# Substitutions in a nanobody modelled against a RelE/ParE family toxin

Target, a bacterial type II toxin-antitoxin system RelE/ParE family toxin: MKKLTPDVRRKVAAAILTLEEDPRPNGCKKLKDRDGYRIRVGDYRVIYEVFDRQLLVSVIELGHRSDVYD

Starting nanobody (VHH), numbered sequentially along the chain: QVQLQESGGGLVQAGGSLRLSCAASGGSISKYGMAWFRQAPGKAREFAAGITSSGDSTDYEDSVKGRFTISRDNAKNTMYLQMNSLKPEDTAVYYCAAIESRRGLFRLAAELYPYWGKGTQVTVSS

Co-folded model of the target and the binder:
């Protein structure tokens, strides 16, 4: 299991809690070839889906910025 | 802090059923979105099923849909995983996980869950 530092986990958790209230904040981007969105939190990208009828958010992936550019 | 303990694992033949329990102490599960993860030998821990704090919404990994049912009983402070039509591929250690959520979190990446049980082994023989 990949380990996040306590500070990073706290920042990501805070961002996810904000998504519960505003699932499409400034800075989110819709994914090109799949359902869902991404936002950036520090050096991480959060890949998530929104279920508008149920007012739910699912966070599917957490990716480090350096992994994406290789 | 909430503490989680799984039970109900064991050895079962393919086609059989098991019900896993995740009992919580040190806090009420009513404040937590919860999930089951599993880890087969030599593989990464993967999401199996998730449930919102109210129990109103659930999600499942495709390979277990229709066979597994996640549920919760907040009065008993326990989450469950009913596993039917078990296959050898379901052999894994099953973990329960929890995160504080106001309503809408039910499936997160494993590294985001702060609270975990110690796991219970499920072995499905052919």
């Amino acid at each position: 299991m990949k380990k996040l530092t306590p500070d990073v986990r706290r920042k990501v958790a805070a961002a996810i809690l904000t998504l519960e209230e505003d699932p499409r904040p400034n800075g989110c981007k819709k994914l090109k070839d799949r359902d869902g969105y991404r936002i950036r939190v520090g050096d991480y990208r959060v890949i998530y889906e929104v279920f508008d009828r149920q007012l739910l958010v699912s966070v599917i992936e957490l990716g480090h910025r350096s992994d994406v550019y290789d | 802090q909430v503490q989680l303990q799984e039970s109900g694992g064991g050895l079962v033949q393919a086609g059989g059923s098991l019900r896993l329990s995740c009992a919580a102490s040190g806090g009420s599960i009513s404040k937590y979105g919860m999930a089951w993860f599993r880890q087969a030998p030599g593989k990464a821990r993967e999401f199996a099923a998730g449930i919102t704090s109210s129990g109103d919404s659930t999600d499942y990994e495709d390979s277990v849909k229709g066979r597994f049912t996640i549920s919760r009983d907040n009065a008993k402070n326990t989450m469950y995983l009913q596993m039917n039509s078990l296959k050898p591929e379901d052999t894994a250690v099953y973990y329960c996980a929890a995160i504080e959520s106001r309503r809408g979190l039910f499936r997160l990446a494993a590294e985001l869950y702060p609270y975990w049980g110690k796991g219970t082994q499920v072995t499905v023989s052919s």

The site combined a helix, bearing the target's V12, I16, E20 and E21, with a neighbouring strand. In the starting model, the binder's CDR3 paired backbone to backbone with target V57 and V59 on that strand. Binder L105, F106, L108 and L112 supplied nonpolar packing, while S101 hydrogen-bonded to target E20 and R102 formed a salt bridge with target E21.

All structures and outcomes here were computed, not measured by experiment. Each mutant was made from the best design so far, the working design, and compared with it.

## 1. S101K/G104W/L105H

The S101K/G104W/L105H mutant was predicted to perform worse than the starting design. All three CDR3 residues had hydrogen-bonded to target E20, with G104 also pairing with target V57 and L105 packing against I16 and E20. The mutant could not be placed reliably. Tryptophan may have crowded a spot suited to glycine, but no single substitution could be blamed.

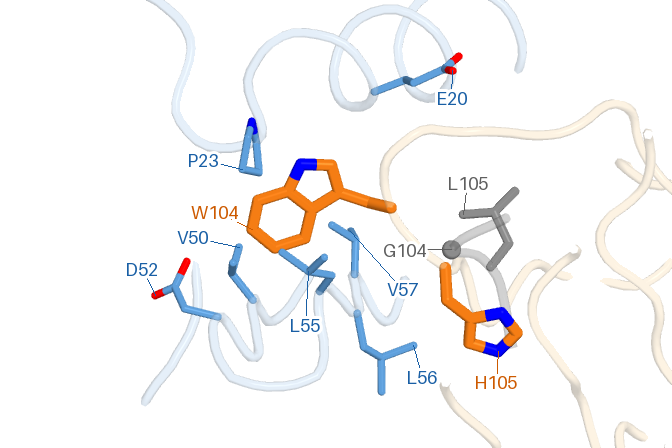
G104W and L105H near target E20, L56 and V57, with old side chains in gray, new ones in orange and target residues in blue. Here and below, any dashes link polar atoms that lie close in one sampled model; some don't hold up in repeat predictions, and the text doesn't count them.

## 2. T52I/R107H/A109L

Carrying T52I/R107H/A109L, the nanobody was expected to bind more weakly than the working design. T52 in CDR2 had only grazed target L56, whereas the backbones of R107 and A109 had hydrogen-bonded to the target strand at S58 and V59. No dependable pose emerged. The new side chains may have disturbed that pairing, though their effects were not separable.

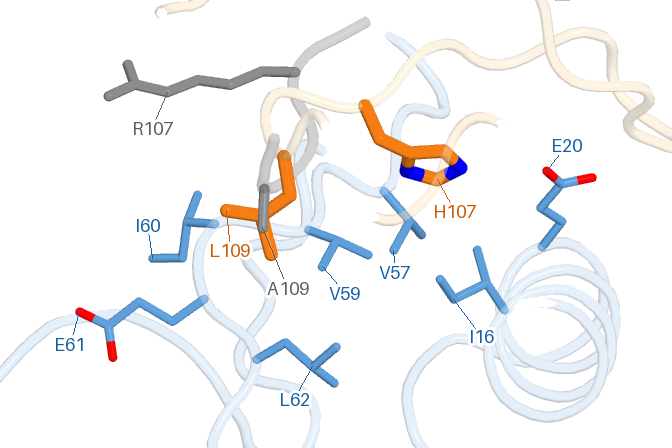
A109L and R107H beside target V57, V59 and I60.

## 3. R103K

My read on R103K was no real difference in predicted affinity. R103 in CDR3 had brushed target E20, L55 and L56, and K103 made a backbone hydrogen bond to E20. One long, flexible cation could apparently stand in for another. The starting design was retained.

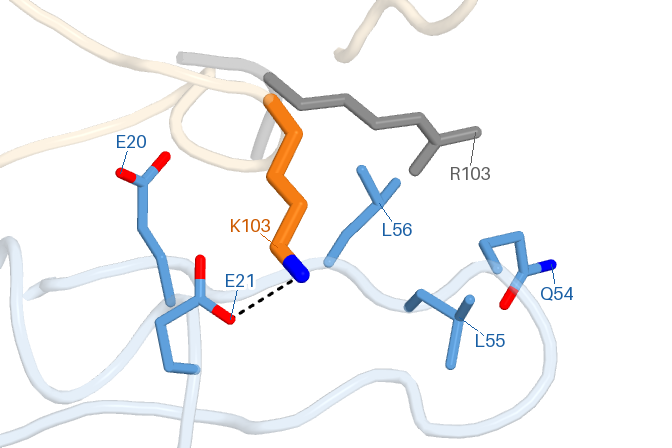
R103K near target E20, E21 and L55.

## 4. K31T/A109P/Y113W

Modelling K31T/A109P/Y113W suggested better binding to the target. Positions 31 in CDR1 and 113 in CDR3 had no steady target contact before or after. At 109, alanine's backbone bond to target V59 gave way to proline packing against M1 and V59.

The pose also shifted. Binder I99 gained packing on target L17, and L105 left I16 and E20 to pack on L56 and pair with the L55 backbone. Binder F106 lost its contact with S58. Proline may have stiffened the loop in a useful shape, but the gain belonged to the three substitutions together. This mutant became the working design.

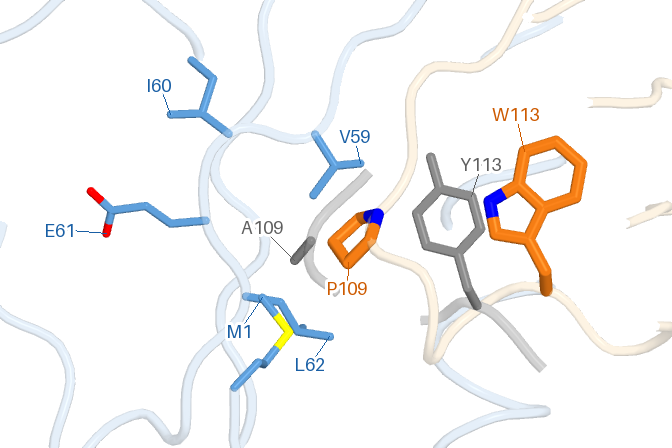
A109P and Y113W, with target M1, V59 and L62.

## 5. W113I

Against the target, W113I was predicted to fare worse than the working design. W113 had made no steady target contact, yet with isoleucine the complex had no reliable pose. The contacts did not explain this, although a large aromatic ring might support CDR3 from within the binder. W113 stayed.

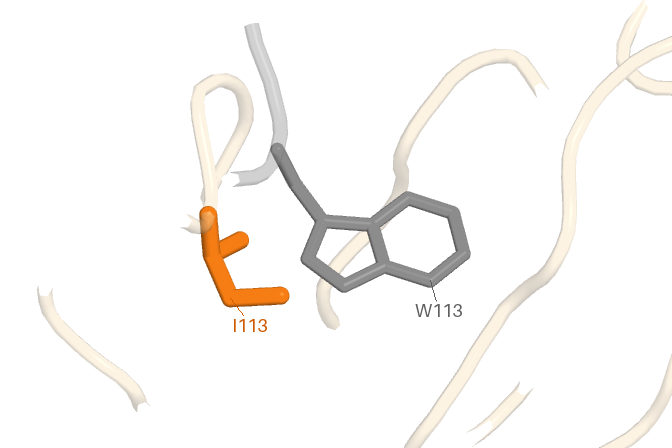
W113I, with no target residue close enough to draw.

## 6. T52N

With T52N, the nanobody was predicted to be a stronger binder. Neither residue at this CDR2 position touched the target steadily. Elsewhere, binder S57 gained a hydrogen bond to the backbone of target Q54, and S101 lost its bond to E20. The benefit was presumably indirect, perhaps through the shape of CDR2. T52N was carried forward.

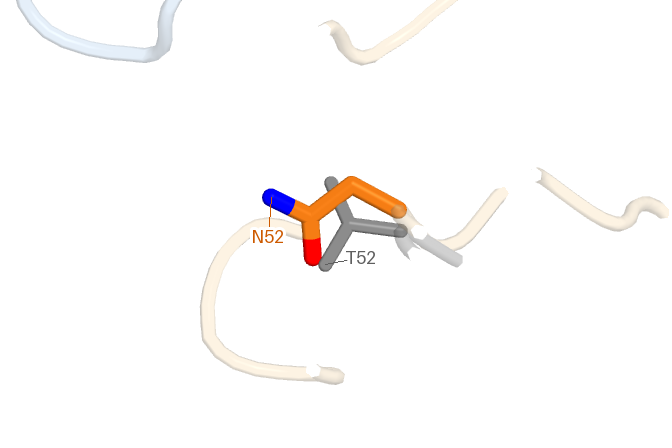
T52N, with no target residue near enough to show.

## 7. R103Y

I read R103Y as a large loss in predicted affinity. R103 had made a backbone hydrogen bond to target E20 and packed on L55. Tyrosine kept the bond but packed on E20 instead, and binder S101 regained its bond to E20. Since lysine had been tolerated, a flexible positive side chain probably suited the acidic E20 and E21 better than a neutral ring.

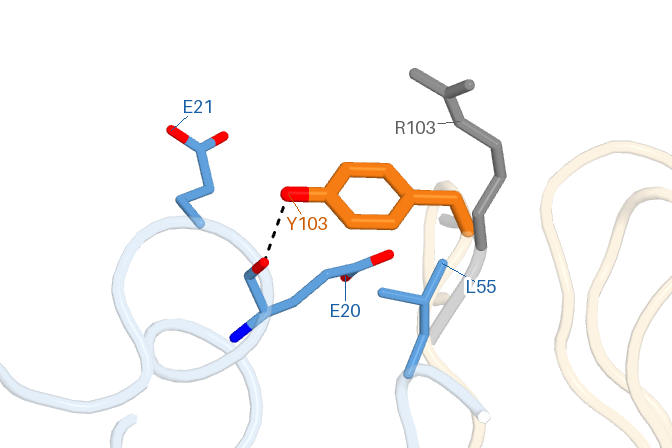
R103Y beside target E20, E21 and L55.

## 8. L105E

The calculations for L105E pointed to much poorer binding. L105 in CDR3 had packed on target L56 while its backbone paired with L55 and V57. The glutamate mutant could not be positioned with confidence. A charge against this nonpolar patch would be costly to strip of water, which may have undone the pairing as well.

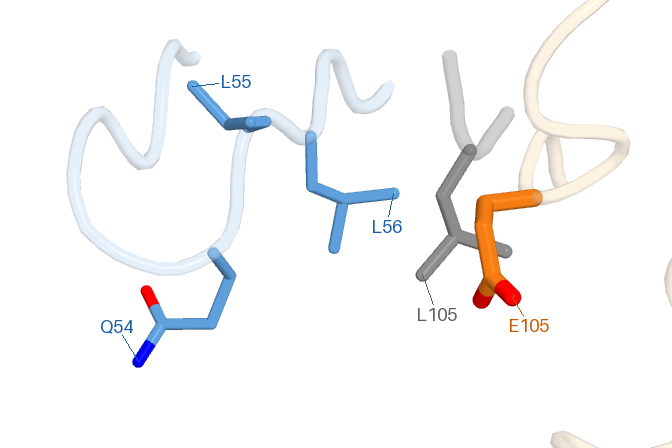
L105E next to target Q54, L55 and L56.

## 9. P109L

The P109L mutant performed worse than the working design in the predictions. P109 had packed on target V59. Leucine did so too and reached E61, while binder R103 gained a salt bridge with E21. These added contacts did not make up for the change, suggesting that proline's compact shape or backbone restraint mattered more. P109 was kept.

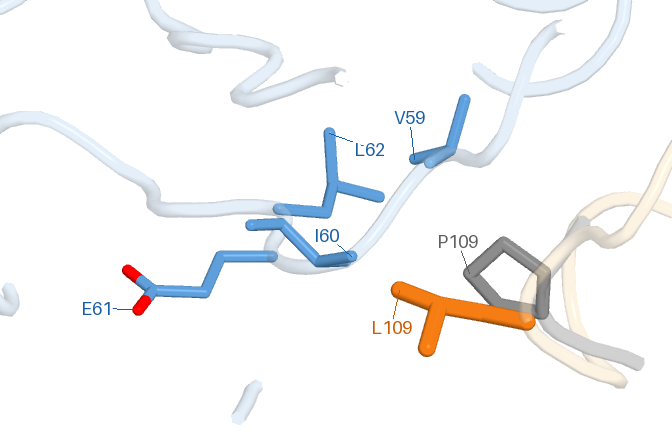
P109L beside target V59, I60 and E61.

## 10. G33L

Carrying G33L, the nanobody was expected to bind far more strongly. This CDR1 position had no steady target contact as either residue. Some hydrogen bonds even disappeared: binder S57 to target Q54, and the backbone bonds from binder R102 to E20 and L105 to L55. The contacts therefore did not account for the gain. Leucine may have filled space within the binder and braced CDR3. G33L joined the working design.

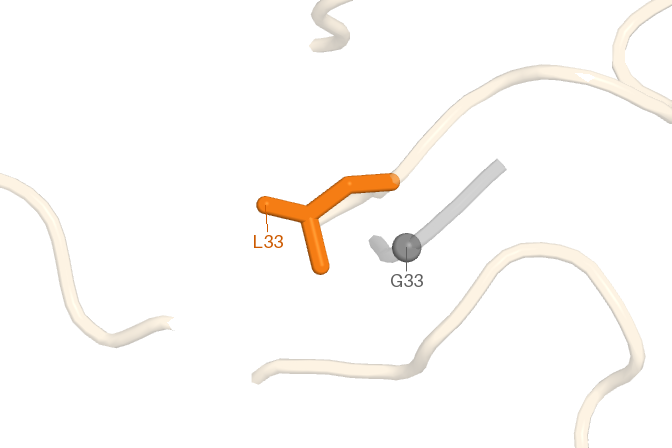
G33L, with no target residue within drawing range.

## 11. R102S/R103I/G104E

For R102S/R103I/G104E, my read was a steep fall in predicted affinity. R102 had formed the salt bridge with target E21, and the backbones of R103 and G104 had bonded to E20. No trustworthy pose was found. Removing two positive charges and adding a negative one beside these glutamates was a plausible cause, though the individual effects were unresolved.

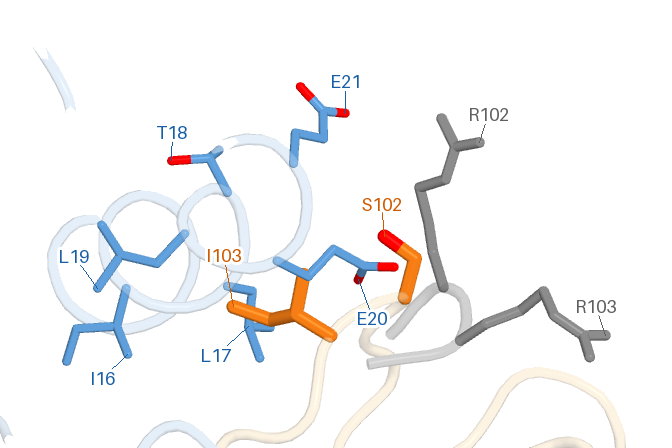
R103I and R102S laid onto the earlier design's pose, near target L17, E20 and E21.

## 12. L112Q

Modelling L112Q indicated much poorer binding. L112 in CDR3 had packed on target V12 and L62. Glutamine kept both contacts, added A13 and hydrogen-bonded to its backbone. That bond was probably poor compensation for placing a polar amide between nonpolar side chains.

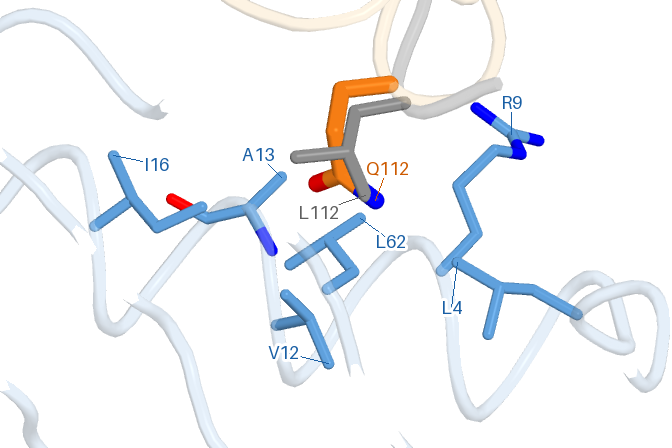
L112Q among target V12, A13, I16 and L62.

## 13. R107P

Against the target, R107P was predicted to perform far worse than the working design. R107 had paired backbone to backbone with target V57 and V59 and packed on S58. With proline, the pose was uncertain. Proline has no amide hydrogen to donate and fits poorly within a paired strand, which likely explained the loss.

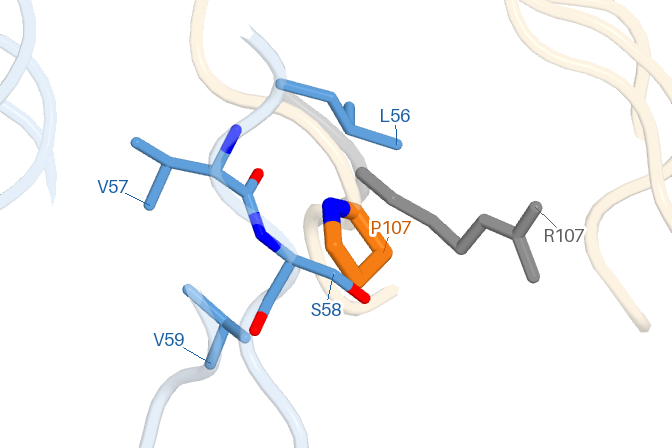
R107P laid onto the earlier design's pose, along target V57, S58 and V59.

## 14. S28T

With S28T, the nanobody was expected to bind about as well as the working design. Neither serine nor threonine at this CDR1 position contacted the target steadily, consistent with a mild change away from the interface. It was not carried forward.

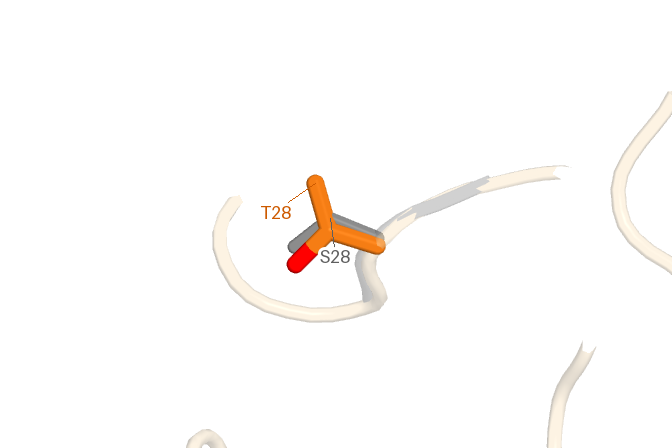
S28T, with no target residue close enough to appear.

## 15. L108F

I read L108F as a large drop in computed affinity. L108 in CDR3 had only lightly touched target I16 and V59, and phenylalanine packed on V59. That closer contact did not explain the loss. The rigid ring may have been too bulky for the space between the loop and the target.

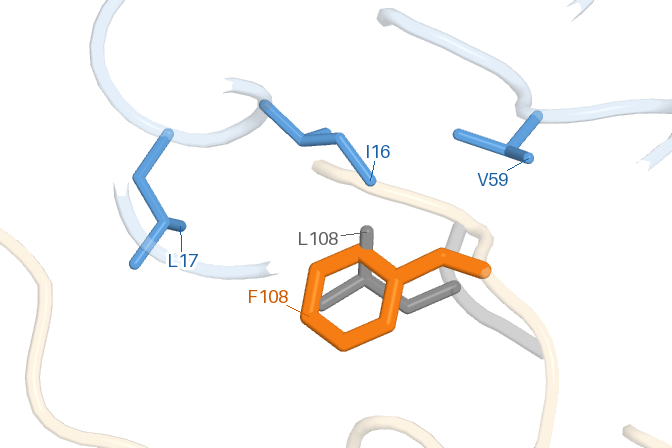
L108F near target I16, L17 and V59.

## 16. R103K/F106M/R107Y

Calculations on R103K/F106M/R107Y suggested much weaker binding. In the working design, R103 bonded through its backbone to target E20, F106 packed against I16, L17, E20 and V57, and R107 paired with the target strand. The mutant yielded no reliable pose. R103K alone had been neutral in an earlier design, so suspicion fell on losing the F106 ring or changing R107, without distinguishing the two.

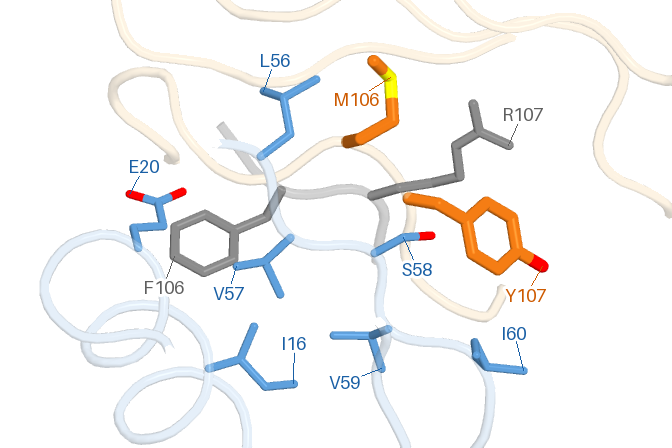
F106M and R107Y near target I16, E20, V57 and V59.

## The final design and what the target favored

The best design overall came from mutant 10 and carried K31T/G33L/T52N/A109P/Y113W. It was predicted to bind far better than the starting nanobody, with a confidently modelled interface.

Final sequence: QVQLQESGGGLVQAGGSLRLSCAASGGSISTYLMAWFRQAPGKAREFAAGINSSGDSTDYEDSVKGRFTISRDNAKNTMYLQMNSLKPEDTAVYYCAAIESRRGLFRLPAELWPYWGKGTQVTVSS

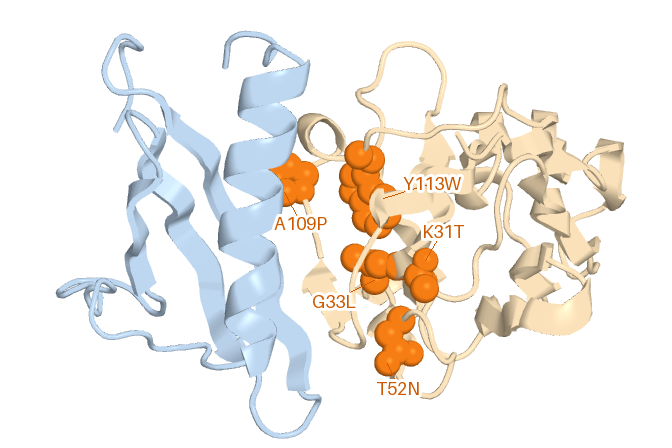
The whole final complex, with the target in pale blue, the binder in pale orange and side chains that differ from the start as orange spheres.

The predictions favored a CDR3 that paired with the target strand, through the backbone of L105 at target V57 and of R107 at V57 and V59. Nonpolar side chains surrounded that pairing. Binder L105 lay on target L56, F106 on I16, L17 and V57, I99 on L17, P109 on V59, and L112 on V12 and L62.

At the target's acidic E20 and E21, the models favored R102 for its salt bridge, arginine or lysine at 103, and backbone hydrogen bonds from 103 and G104. Away from direct contact, they preferred L33, N52 and an aromatic residue at 113, possibly because these shaped the binding loops.

The predictions argued against a negative charge at 105, a polar amide at 112, proline at 107, an aromatic ring at 103 or 108, and leucine in place of P109. Extra contacts alone were a poor guide to predicted affinity, and the favored design matched nonpolar and charged surfaces while leaving the backbone free to pair.